# Design review: an antibody Fv against Veg protein

The target is Veg protein from Bacillota, and the sequence used here may cover only one domain of it. The site combines a charged helical stretch near the N terminus with neighbouring strands, including the C-terminal segment.

Target sequence: MLEKNNLAKIRKNVEDCVGKKVILKANKGRKKTTIREGILEEAYPSLFVVRISNQFDSVRRVSYTYSDILTETVEVTICDDQERQTKIS

Starting Fv: VH: QITLKESGPTLVKPTQTLTLTCTFSGFSLSNTLYRESWIRQPPGKALEWLASISDTGRVYNNPSLKSRLTVTKDTSKNQVVLTMTNMDPVDTATYYCARELIKSALEDYFAIWGQGTLVTVSS VL: DIQMTQSPSSLSTSVGDRVTITCRASQDIGDNLAWYQQKPGKAPKLLIYAASTLQSGVASRFSGSGSGTDFTFTISSLQPEDVATYFCQQDLGYPYTFGQGTKLEIK

Structure prediction before any mutation:
């Protein structure tokens, strides 16, 4: 099935980036967006987890599905060790 | 730009293990995620994808060949190494390394190829 | 595995002619298809990805179209340097698979 294969492809590309710094741009509807920065902590079969530190040094974890990338509900940008950025959504 | 070059033996006897090295050099001007891949082409036949290794070290193998393939990466030498066990005359092919570029979540393609090396398997 | 079937297997035509090559996937692959050119003794060169997007540095006479299972590669006006074998490849899923190729010659 095309959708299942596309989600598997997205999962593979996310799995390759576990441990890397990411920038998340989430769309909340009505053209509102949020931008978060974190570490791609883990990729599970149906979702991935990003660890986010806020300005008060607290740590929070958020999760997204691979469908969230497919539908552009979240845009994920990968930052490498040299601060270079590659969008995977 | 990035240049890839395959090296290793050109003649291998049946049952022996083939070891090929892909050495990459040069600079990329883009911040693109990538995998290094091994692809072979038997004379006069279609290309066959063998394996890929990501920049973080994750390995993907063609299921039909998985038990025979090992791919490793030595970042200090800018090298990826393919090992293929129990070679047979049907494995005679030109072996390419190629860089698979990941442009987006759904766009993966082999943009950069080495020149290839012909490996003949015969007694 | 996703099978990729090309036609024709060979084609002989004249400089300036329009060339059309087709590729059929054994299942719906969306636009997850690339086209490559391979000249004798050389590695493949990527021409088109995502079914229709022209790779940087590739001549505009090359184009691709289609989605799902049926894809078309076109050379709008054949040039002498276009003598080569052309392959399609699906990049939807592992194992990545390639068409058998279409050998293009000048009459």
């Amino acid at each position: 099935m095309l959708e299942k294969n596309n989600l598997a492809k997205i999962r593979k590309n996310v799995e390759d980036c576990v441990g890397k710094k990411v920038i998340l741009k989430a769309n909340k509807g009505r053209k509102k967006t949020t931008i978060r920065e974190g570490i791609l902590e883990e990729a599970y079969p149906s979702l991935f987890v990003v660890r986010i530190s806020n300005q008060f040094d607290s740590v929070r974890r958020v999760s997204y599905t691979y469908s969230d990338i497919l539908t552009e509900t979240v845009e994920v940008t990968i930052c490498d060790d040299q601060e270079r950025q590659t969008k995977i959504s | 730009q990035i240049t890839l070059k395959e090296s290793g033996p050109t003649l291998v006897k049946p049952t022996q293990t083939l070891t090929l090295t892909c050495t990459f050099s040069g600079f990329s001007l883009s911040n693109t995620l990538y995998r290094e891949s091994w692809i072979r082409q038997p004379p006069g036949k279609a290309l066959e994808w063998l394996a890929s290794i990501s920049d973080t070290g994750r390995v993907y193998n063609n299921p039909s060949l998985k038990s025979r393939l090992t791919v490793t990466k030595d970042t200090s030498k800018n090298q990826v190494v393919l090992t293929m066990t129990n070679m047979d005359p049907v494995d005679t092919a030109t072996y390419y390394c190629a860089r698979e570029l990941i442009k987006s979540a759904l766009e993966d393609y082999f943009a950069i190829w080495g020149q290839g090396t012909l490996v003949t398997v015969s007694s | 595995d996703i099978q990729m079937t090309q036609s024709p297997s060979s084609l002989s035509t004249s400089v300036g002619d329009r060339v059309t090559i087709t590729c059929r996937a054994s299942q719906d692959i969306g636009d997850n298809l690339a086209w490559y050119q391979q000249k004798p003794g050389k590695a493949p060169k990527l021409l088109i990805y995502a079914a229709s997007t022209l790779q940087s540095g590739v001549a505009s006479r090359f184009s691709g179209s289609g989605s799902g299972t049926d894809f078309t590669f076109t050379i709008s006006s054949l040039q002498p340097e276009d003598v080569a074998t052309y392959f399609c490849q699906q990049d939807l899923g592992y194992p990545y698979t390639f068409g058998q190729g279409t050998k293009l010659e000048i009459k």

All structures and binding effects here are computed estimates that still need experimental confirmation. Numbering runs sequentially along each chain. Binder residues are marked heavy or light, and unmarked residues belong to the target. Each round starts from the best design so far and is compared with it.

## Round 1: heavy T32I + Y60R

The affinity prediction for heavy T32I + Y60R is an improvement over the starting design. In CDR-H1, threonine only grazes T86, whereas isoleucine rests against D80, R84 and T86. In CDR-H2, tyrosine lies against K12 and hydrogen-bonds to D16, while arginine forms salt bridges with E15 and D16 and bonds to the K12 backbone. Fuller packing and better charge pairing may both contribute. Both mutations are carried forward.

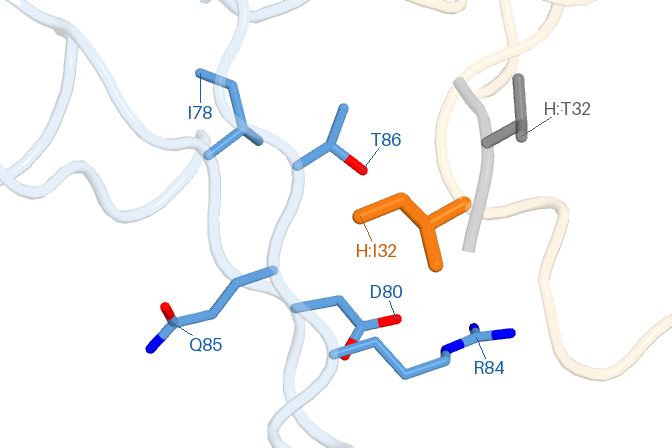
Heavy T32I near D80, R84 and T86, with the old binder laid onto the new pose, the old side chain gray, the new one orange and target residues blue. Throughout, dashed lines are the polar contacts of just the one model drawn; the description keeps to bonds found in a majority of the models.

## Round 2: heavy S28W + S104Y

Heavy S28W + S104Y pushes predicted binding sharply downward. The CDR-H1 tryptophan gains a backbone hydrogen bond to R84. In CDR-H3, however, serine's packing against I88 gives way to glancing tyrosine contacts with N13, K87 and S89. Heavy A105 also leaves I10, and heavy D108 loses its salt bridge to K9, suggesting that the ring disturbs the loop. Neither mutation is kept.

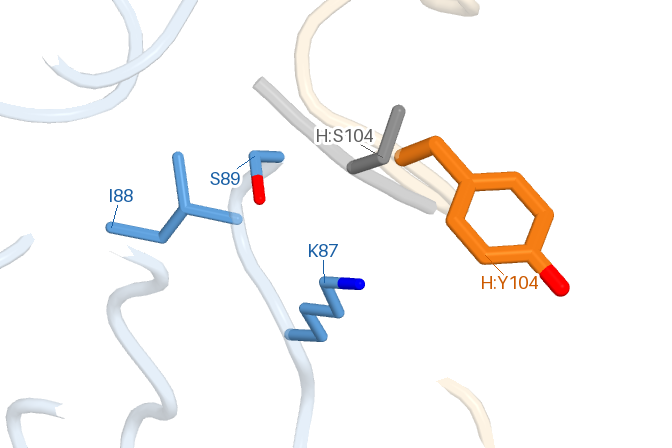
Heavy S104Y beside K87, I88 and S89.

## Round 3: heavy S104H + light Y94E

The heavy S104H + light Y94E mutations compromise predicted affinity. Histidine trades serine's contact with I88 for packing and a hydrogen bond at S89, while heavy I102 and heavy D108 lose contacts with N13. In CDR-L3, glutamate gives up tyrosine's packing against K12 and forms no salt bridge, despite its complementary charge. Either change could be responsible, and both are dropped.

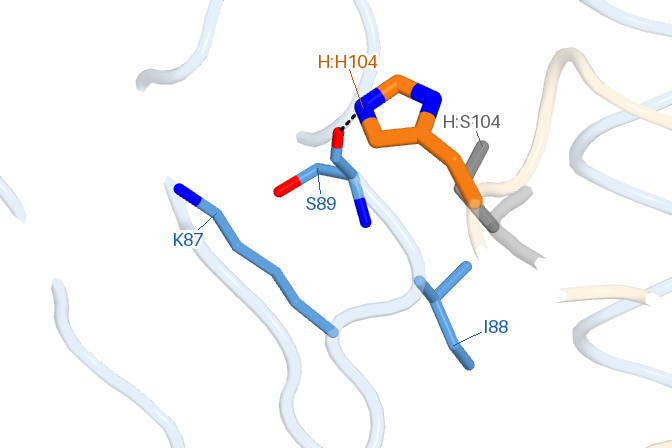
Heavy S104H with K87, I88 and S89.

## Round 4: heavy K103L + light Y94F

With heavy K103L + light Y94F, the modelled interaction is essentially undisturbed. Leucine, like lysine, only skims T86 and K87. Phenylalanine lies against K12 as tyrosine does, which suggests that the hydroxyl is dispensable. The best design so far is unchanged.

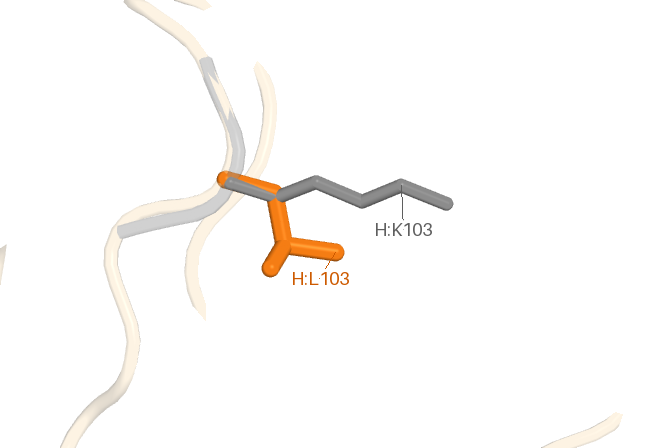
Heavy K103L, with no target residue close enough to be drawn.

## Round 5: heavy S104I + L106H

For heavy S104I + L106H, the affinity estimate is a steep decline from the best design so far. Beforehand, serine sits against I88, and leucine covers N6 and I10 while its backbone bonds to K9. The variant cannot be placed reliably, so its contacts are unknown. Branched isoleucine may crowd the loop, and polar histidine may suit I10 poorly. The pair is discarded.

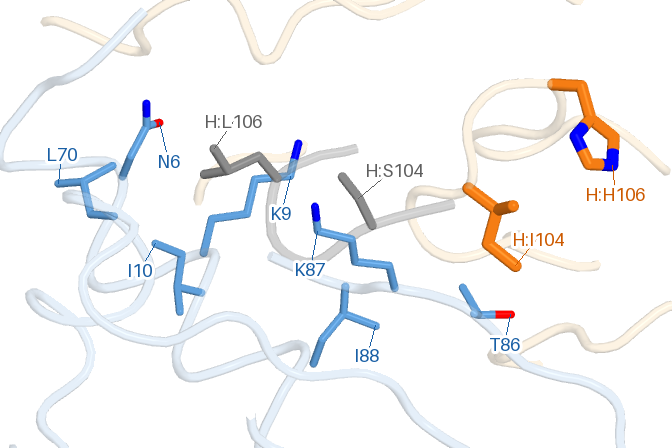
Heavy S104I + L106H laid onto the earlier design's pose, near N6, K9, I10 and I88.

## Round 6: heavy R60Y + A105N

Heavy R60Y + A105N drives expected binding far lower. The reversion removes the arginine that pairs with E15 and D16. Asparagine replaces an alanine that nestles against I10 and I88, with its backbone bonded to N13 and the I88 main chain. A larger polar group plausibly fits badly there, but no dependable pose emerges to test the idea. Neither mutation is retained.

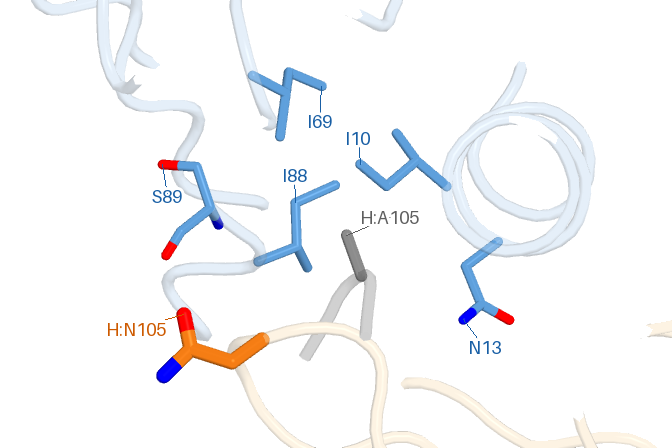
Heavy A105N laid onto the earlier design's pose, among I10, N13, I69 and I88.

## Round 7: heavy E100D + E107W

The heavy E100D + E107W mutations reduce computed affinity. Both glutamates are marginal to the interface, near K12 and K9 respectively. The shorter aspartate makes no lasting contact, and tryptophan only brushes K9 and N13. The cost may be indirect, since heavy S104 stops packing against I88 and light N32 against K9. The pair is set aside.

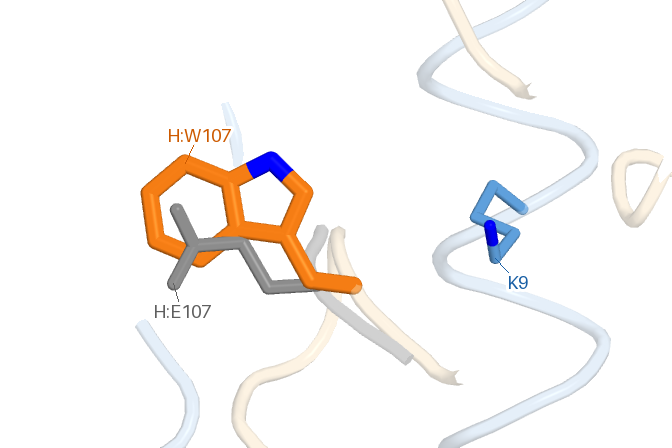
Heavy E107W near K9.

## Round 8: heavy K103S + light L92Y

Due to heavy K103S + light L92Y, the predicted interaction is severely undermined. Serine stays peripheral near T86, while tyrosine loses leucine's packing against N5 and finds no steady replacement. Farther away, heavy L33 loses K20 and T86, and heavy R60 loses its bond to the K12 backbone. The local changes alone do not explain so large a drop. Both mutations are dropped.

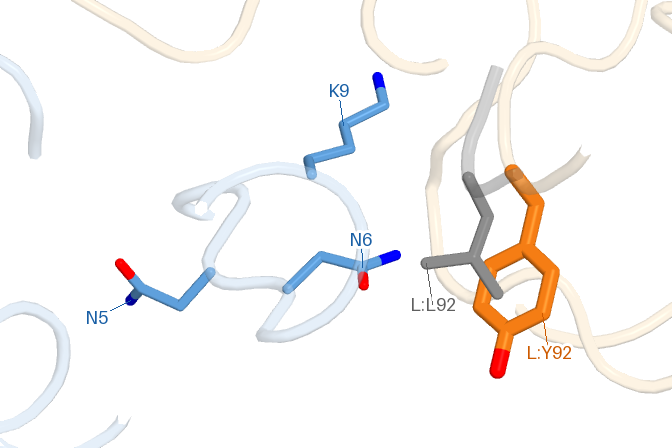
Light L92Y beside N5, N6 and K9.

## Round 9: heavy R60Y + D108S

The affinity forecast for heavy R60Y + D108S is a decline. Tyrosine recovers its original contacts with K12 and D16 but cannot supply arginine's salt bridges. Serine loses aspartate's salt bridges to K9 and K12 and its hydrogen bond to N13. Both mutations remove charge pairing along the helix, and this round cannot separate their effects. Neither is kept.

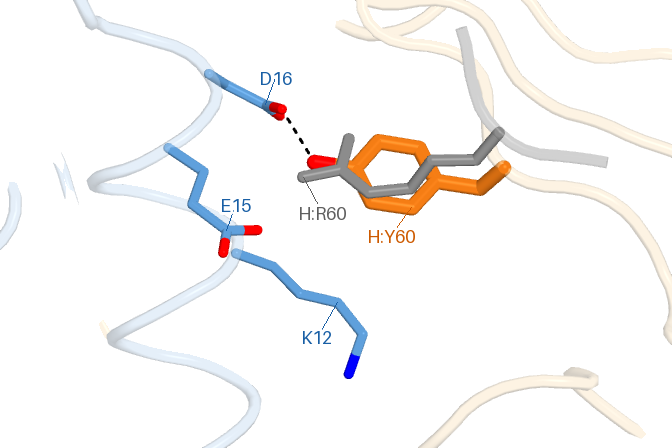
Heavy R60Y with K12, E15 and D16.

## Round 10: heavy L33Y + K103L

Heavy L33Y + K103L sends modelled binding steeply downward. Heavy L33 fits among C17, K20, I78 and T86. In the variant the pose shifts, with tyrosine against K20, I78 and C79, and heavy L103 bonding backbone to backbone with I78. Because heavy K103L is tolerated in round 4, the likelier problem is a ring too bulky for leucine's place. The pair is rejected.

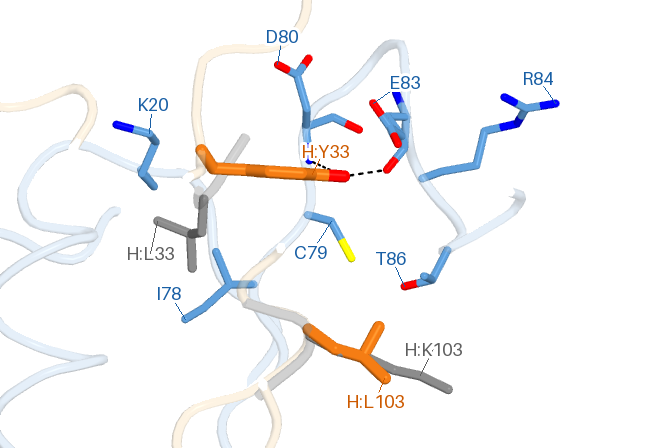
Heavy L33Y + K103L near K20, I78, C79 and T86, with the old binder laid onto the new pose.

## Round 11: heavy R58G + I102L

The heavy R58G + I102L mutations weaken predicted affinity. Glycine forfeits arginine's packing and hydrogen bond at E15, along with its salt bridge to D16. Leucine preserves isoleucine's contact with N13, although heavy L33 slips off C17. The missing arginine is the more evident explanation, but it is not tested alone. Neither mutation goes forward.

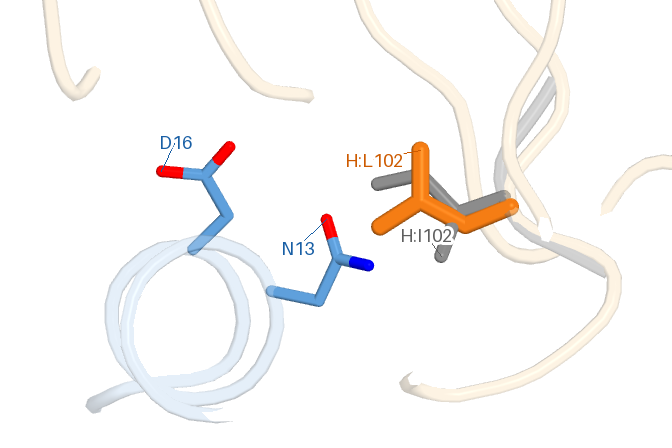
Heavy I102L beside N13 and D16.

## Round 12: heavy R35H + A105N

With heavy R35H + A105N, the computed interaction is greatly weakened. Heavy R35 bonds to N13 and pairs with D16, despite sitting near the like charge of K12. Histidine is shorter and mostly neutral, so it may sustain neither contact. As in round 6, a variant carrying heavy A105N has no trustworthy pose, which again suggests crowding near I10 and I88. Both mutations are discarded.

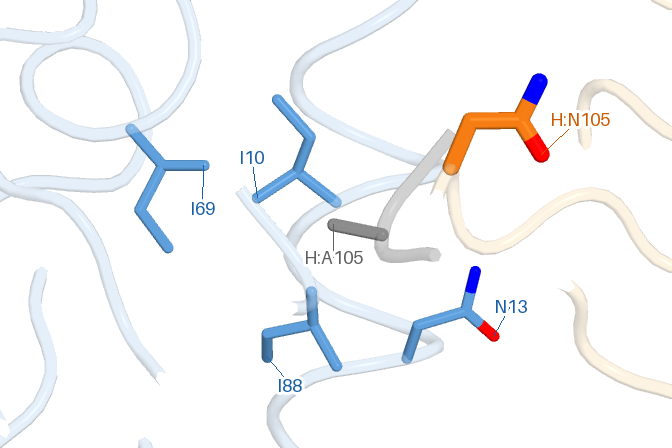
Heavy A105N overlaid on the earlier design's pose, with I10, N13, I69 and I88.

## Round 13: light G30S + G93L

The affinity prediction for light G30S + G93L is an improvement over the best design so far. In CDR-L1, glycine scarcely reaches N5, whereas serine hydrogen-bonds to it and rests against L2. In CDR-L3, leucine brushes A8 where glycine has no stable contact. Light D28 also gains a hydrogen bond to N5, and heavy L106 settles against K9. Serine has the clearer contacts, though replacing either glycine could steady its loop. Both mutations are carried forward.

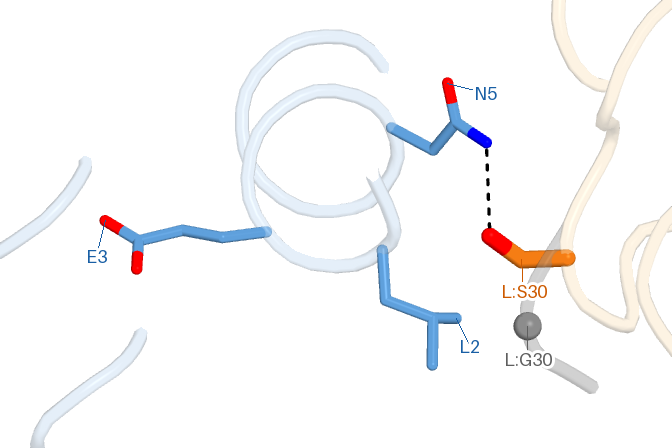
Light G30S with L2, E3 and N5.

## Round 14: light S30M + Y96R

Light S30M + Y96R pushes predicted binding far downward. Methionine lies against N5 and N6 but gives up serine's hydrogen bond and its contact with L2. Arginine loses tyrosine's hydrogen bond to K12, perhaps because the positive charges repel. Heavy R58 also loses its salt bridge to D16. Neither mutation is kept.

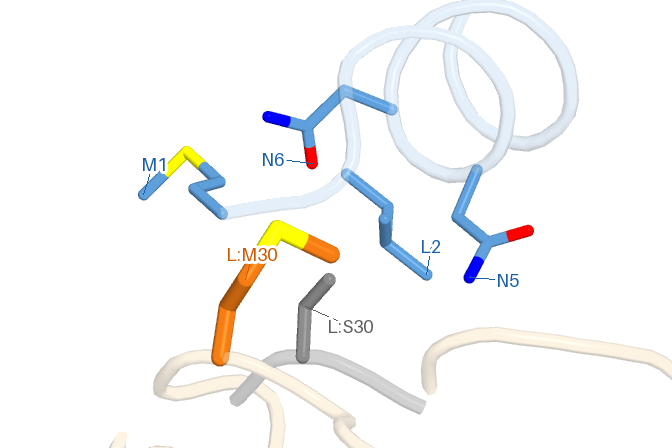
Light S30M near L2, N5 and N6.

## Round 15: heavy D108S + light Y94F

The heavy D108S + light Y94F mutations leave expected affinity about the same. Serine gives up the salt bridges to K9 and K12 and the hydrogen bond to N13, and phenylalanine only grazes K12. New hydrogen bonds to K12 from heavy R35 and light L92 may compensate. This tolerance points to heavy R60Y as the likelier cost in round 9, although the backgrounds differ. The best design so far stands.

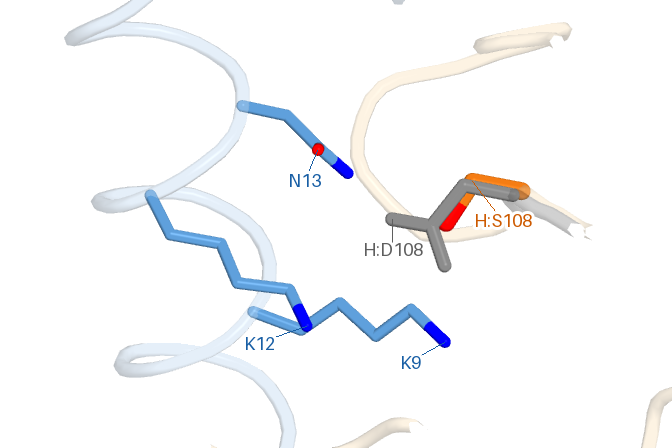
Heavy D108S beside K9, K12 and N13.

## Round 16: heavy I102H + S104L

Due to heavy I102H + S104L, the modelled interaction is badly undermined. Isoleucine originally rests against N13, with serine at the edge of N13 and I88. The variant's placement is too uncertain to assign contacts. Every larger residue tried at heavy position 104 accompanies a decline, which suggests limited room, though each comes with another mutation. The pair is dropped.

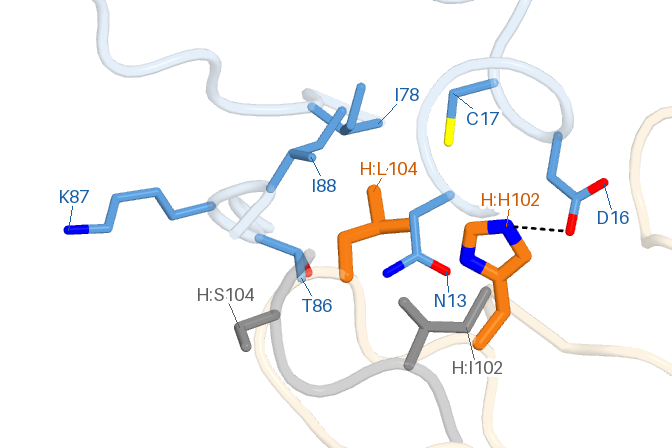
Heavy I102H + S104L with N13, D16, C17, T86 and I88.

## Round 17: heavy D108T + light Y94R

For heavy D108T + light Y94R, the affinity estimate is a large decline. Threonine loses aspartate's salt bridges and only skims K9 and N13. Arginine keeps tyrosine's packing against K12 and adds a salt bridge to D16, while heavy R60 loses its bond to the K12 backbone. The contacts do not readily explain the size of the loss, though crowded positive charge or threonine's branching could contribute. Neither mutation is retained.

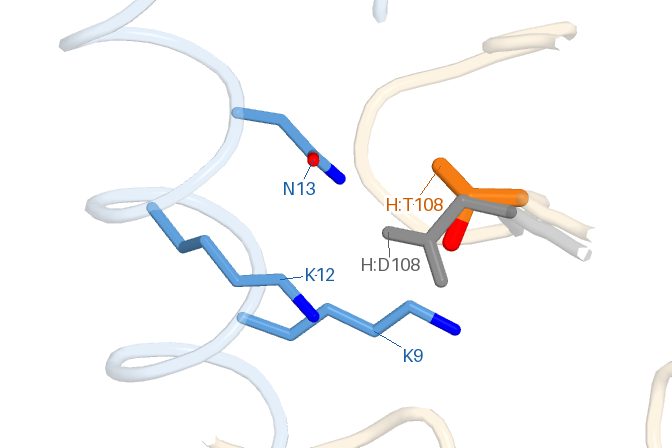
Heavy D108T near K9, K12 and N13.

## Round 18: heavy R35Y + light N32W

Heavy R35Y + light N32W moves computed binding sharply lower. The mutations remove the arginine that engages N13 and D16 and the asparagine that bonds to and lies against K9. Large aromatic rings probably suit these polar positions poorly, but the variant has no reliable pose to show it. Both are discarded.

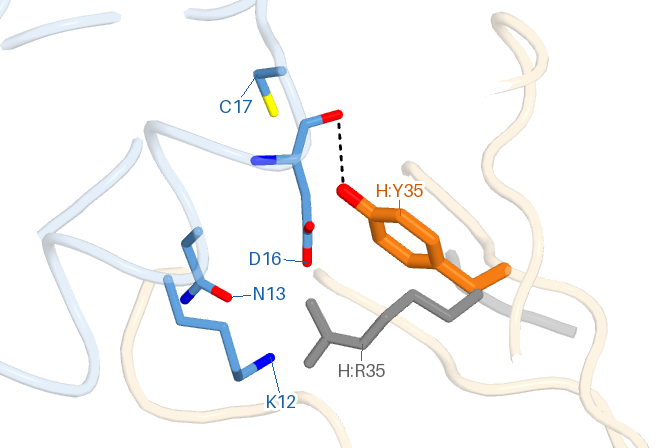
Heavy R35Y with K12, N13, D16 and C17.

## The design with heavy T32I + Y60R and light G30S + G93L

The best design overall combines the mutations of rounds 1 and 13. It is predicted to bind far better than the starting Fv, with moderate confidence in the modelled interface.

Final Fv: VH: QITLKESGPTLVKPTQTLTLTCTFSGFSLSNILYRESWIRQPPGKALEWLASISDTGRVRNNPSLKSRLTVTKDTSKNQVVLTMTNMDPVDTATYYCARELIKSALEDYFAIWGQGTLVTVSS VL: DIQMTQSPSSLSTSVGDRVTITCRASQDISDNLAWYQQKPGKAPKLLIYAASTLQSGVASRFSGSGSGTDFTFTISSLQPEDVATYFCQQDLLYPYTFGQGTKLEIK

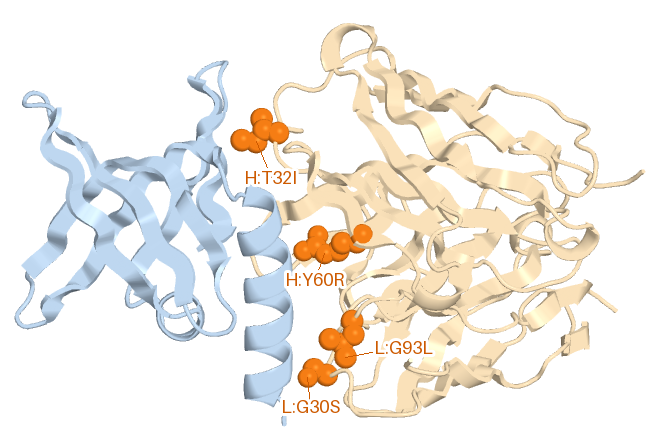
The whole final complex, with the target pale blue, the binder pale orange and the side chains that differ from the start as orange spheres.

## What this target wants from a binder

Because the mutations come in pairs, preferences at single positions remain inferences. Along the helix, the predictions favor arginines at heavy positions 35, 58 and 60, facing the acidic patch of E15 and D16. Beside it, K9 and K12 are met by polar or acidic groups from light N32, light D91 and light Y96, with an aromatic ring preferred at light position 94. Heavy D108 pairs with these lysines too, but serine can be tolerated there.

On the strands, the predictions favor aliphatic side chains: heavy I32 against D80, R84 and T86, and heavy L33 against I78 and nearby C17. In CDR-H3, they favor small residues at heavy positions 104 and 105 beside I88, followed by leucine against I10. Near the N terminus, they favor a small hydrogen-bonding residue at light position 30, together with leucines at light positions 92 and 93.

The predictions argue against added bulk at heavy positions 33, 104 and 105, loss of the arginines facing the acidic patch, and charged replacements for light Y94 or light Y96. A new salt bridge or a larger side chain does not by itself raise predicted affinity, so each is best judged alongside the contacts it displaces.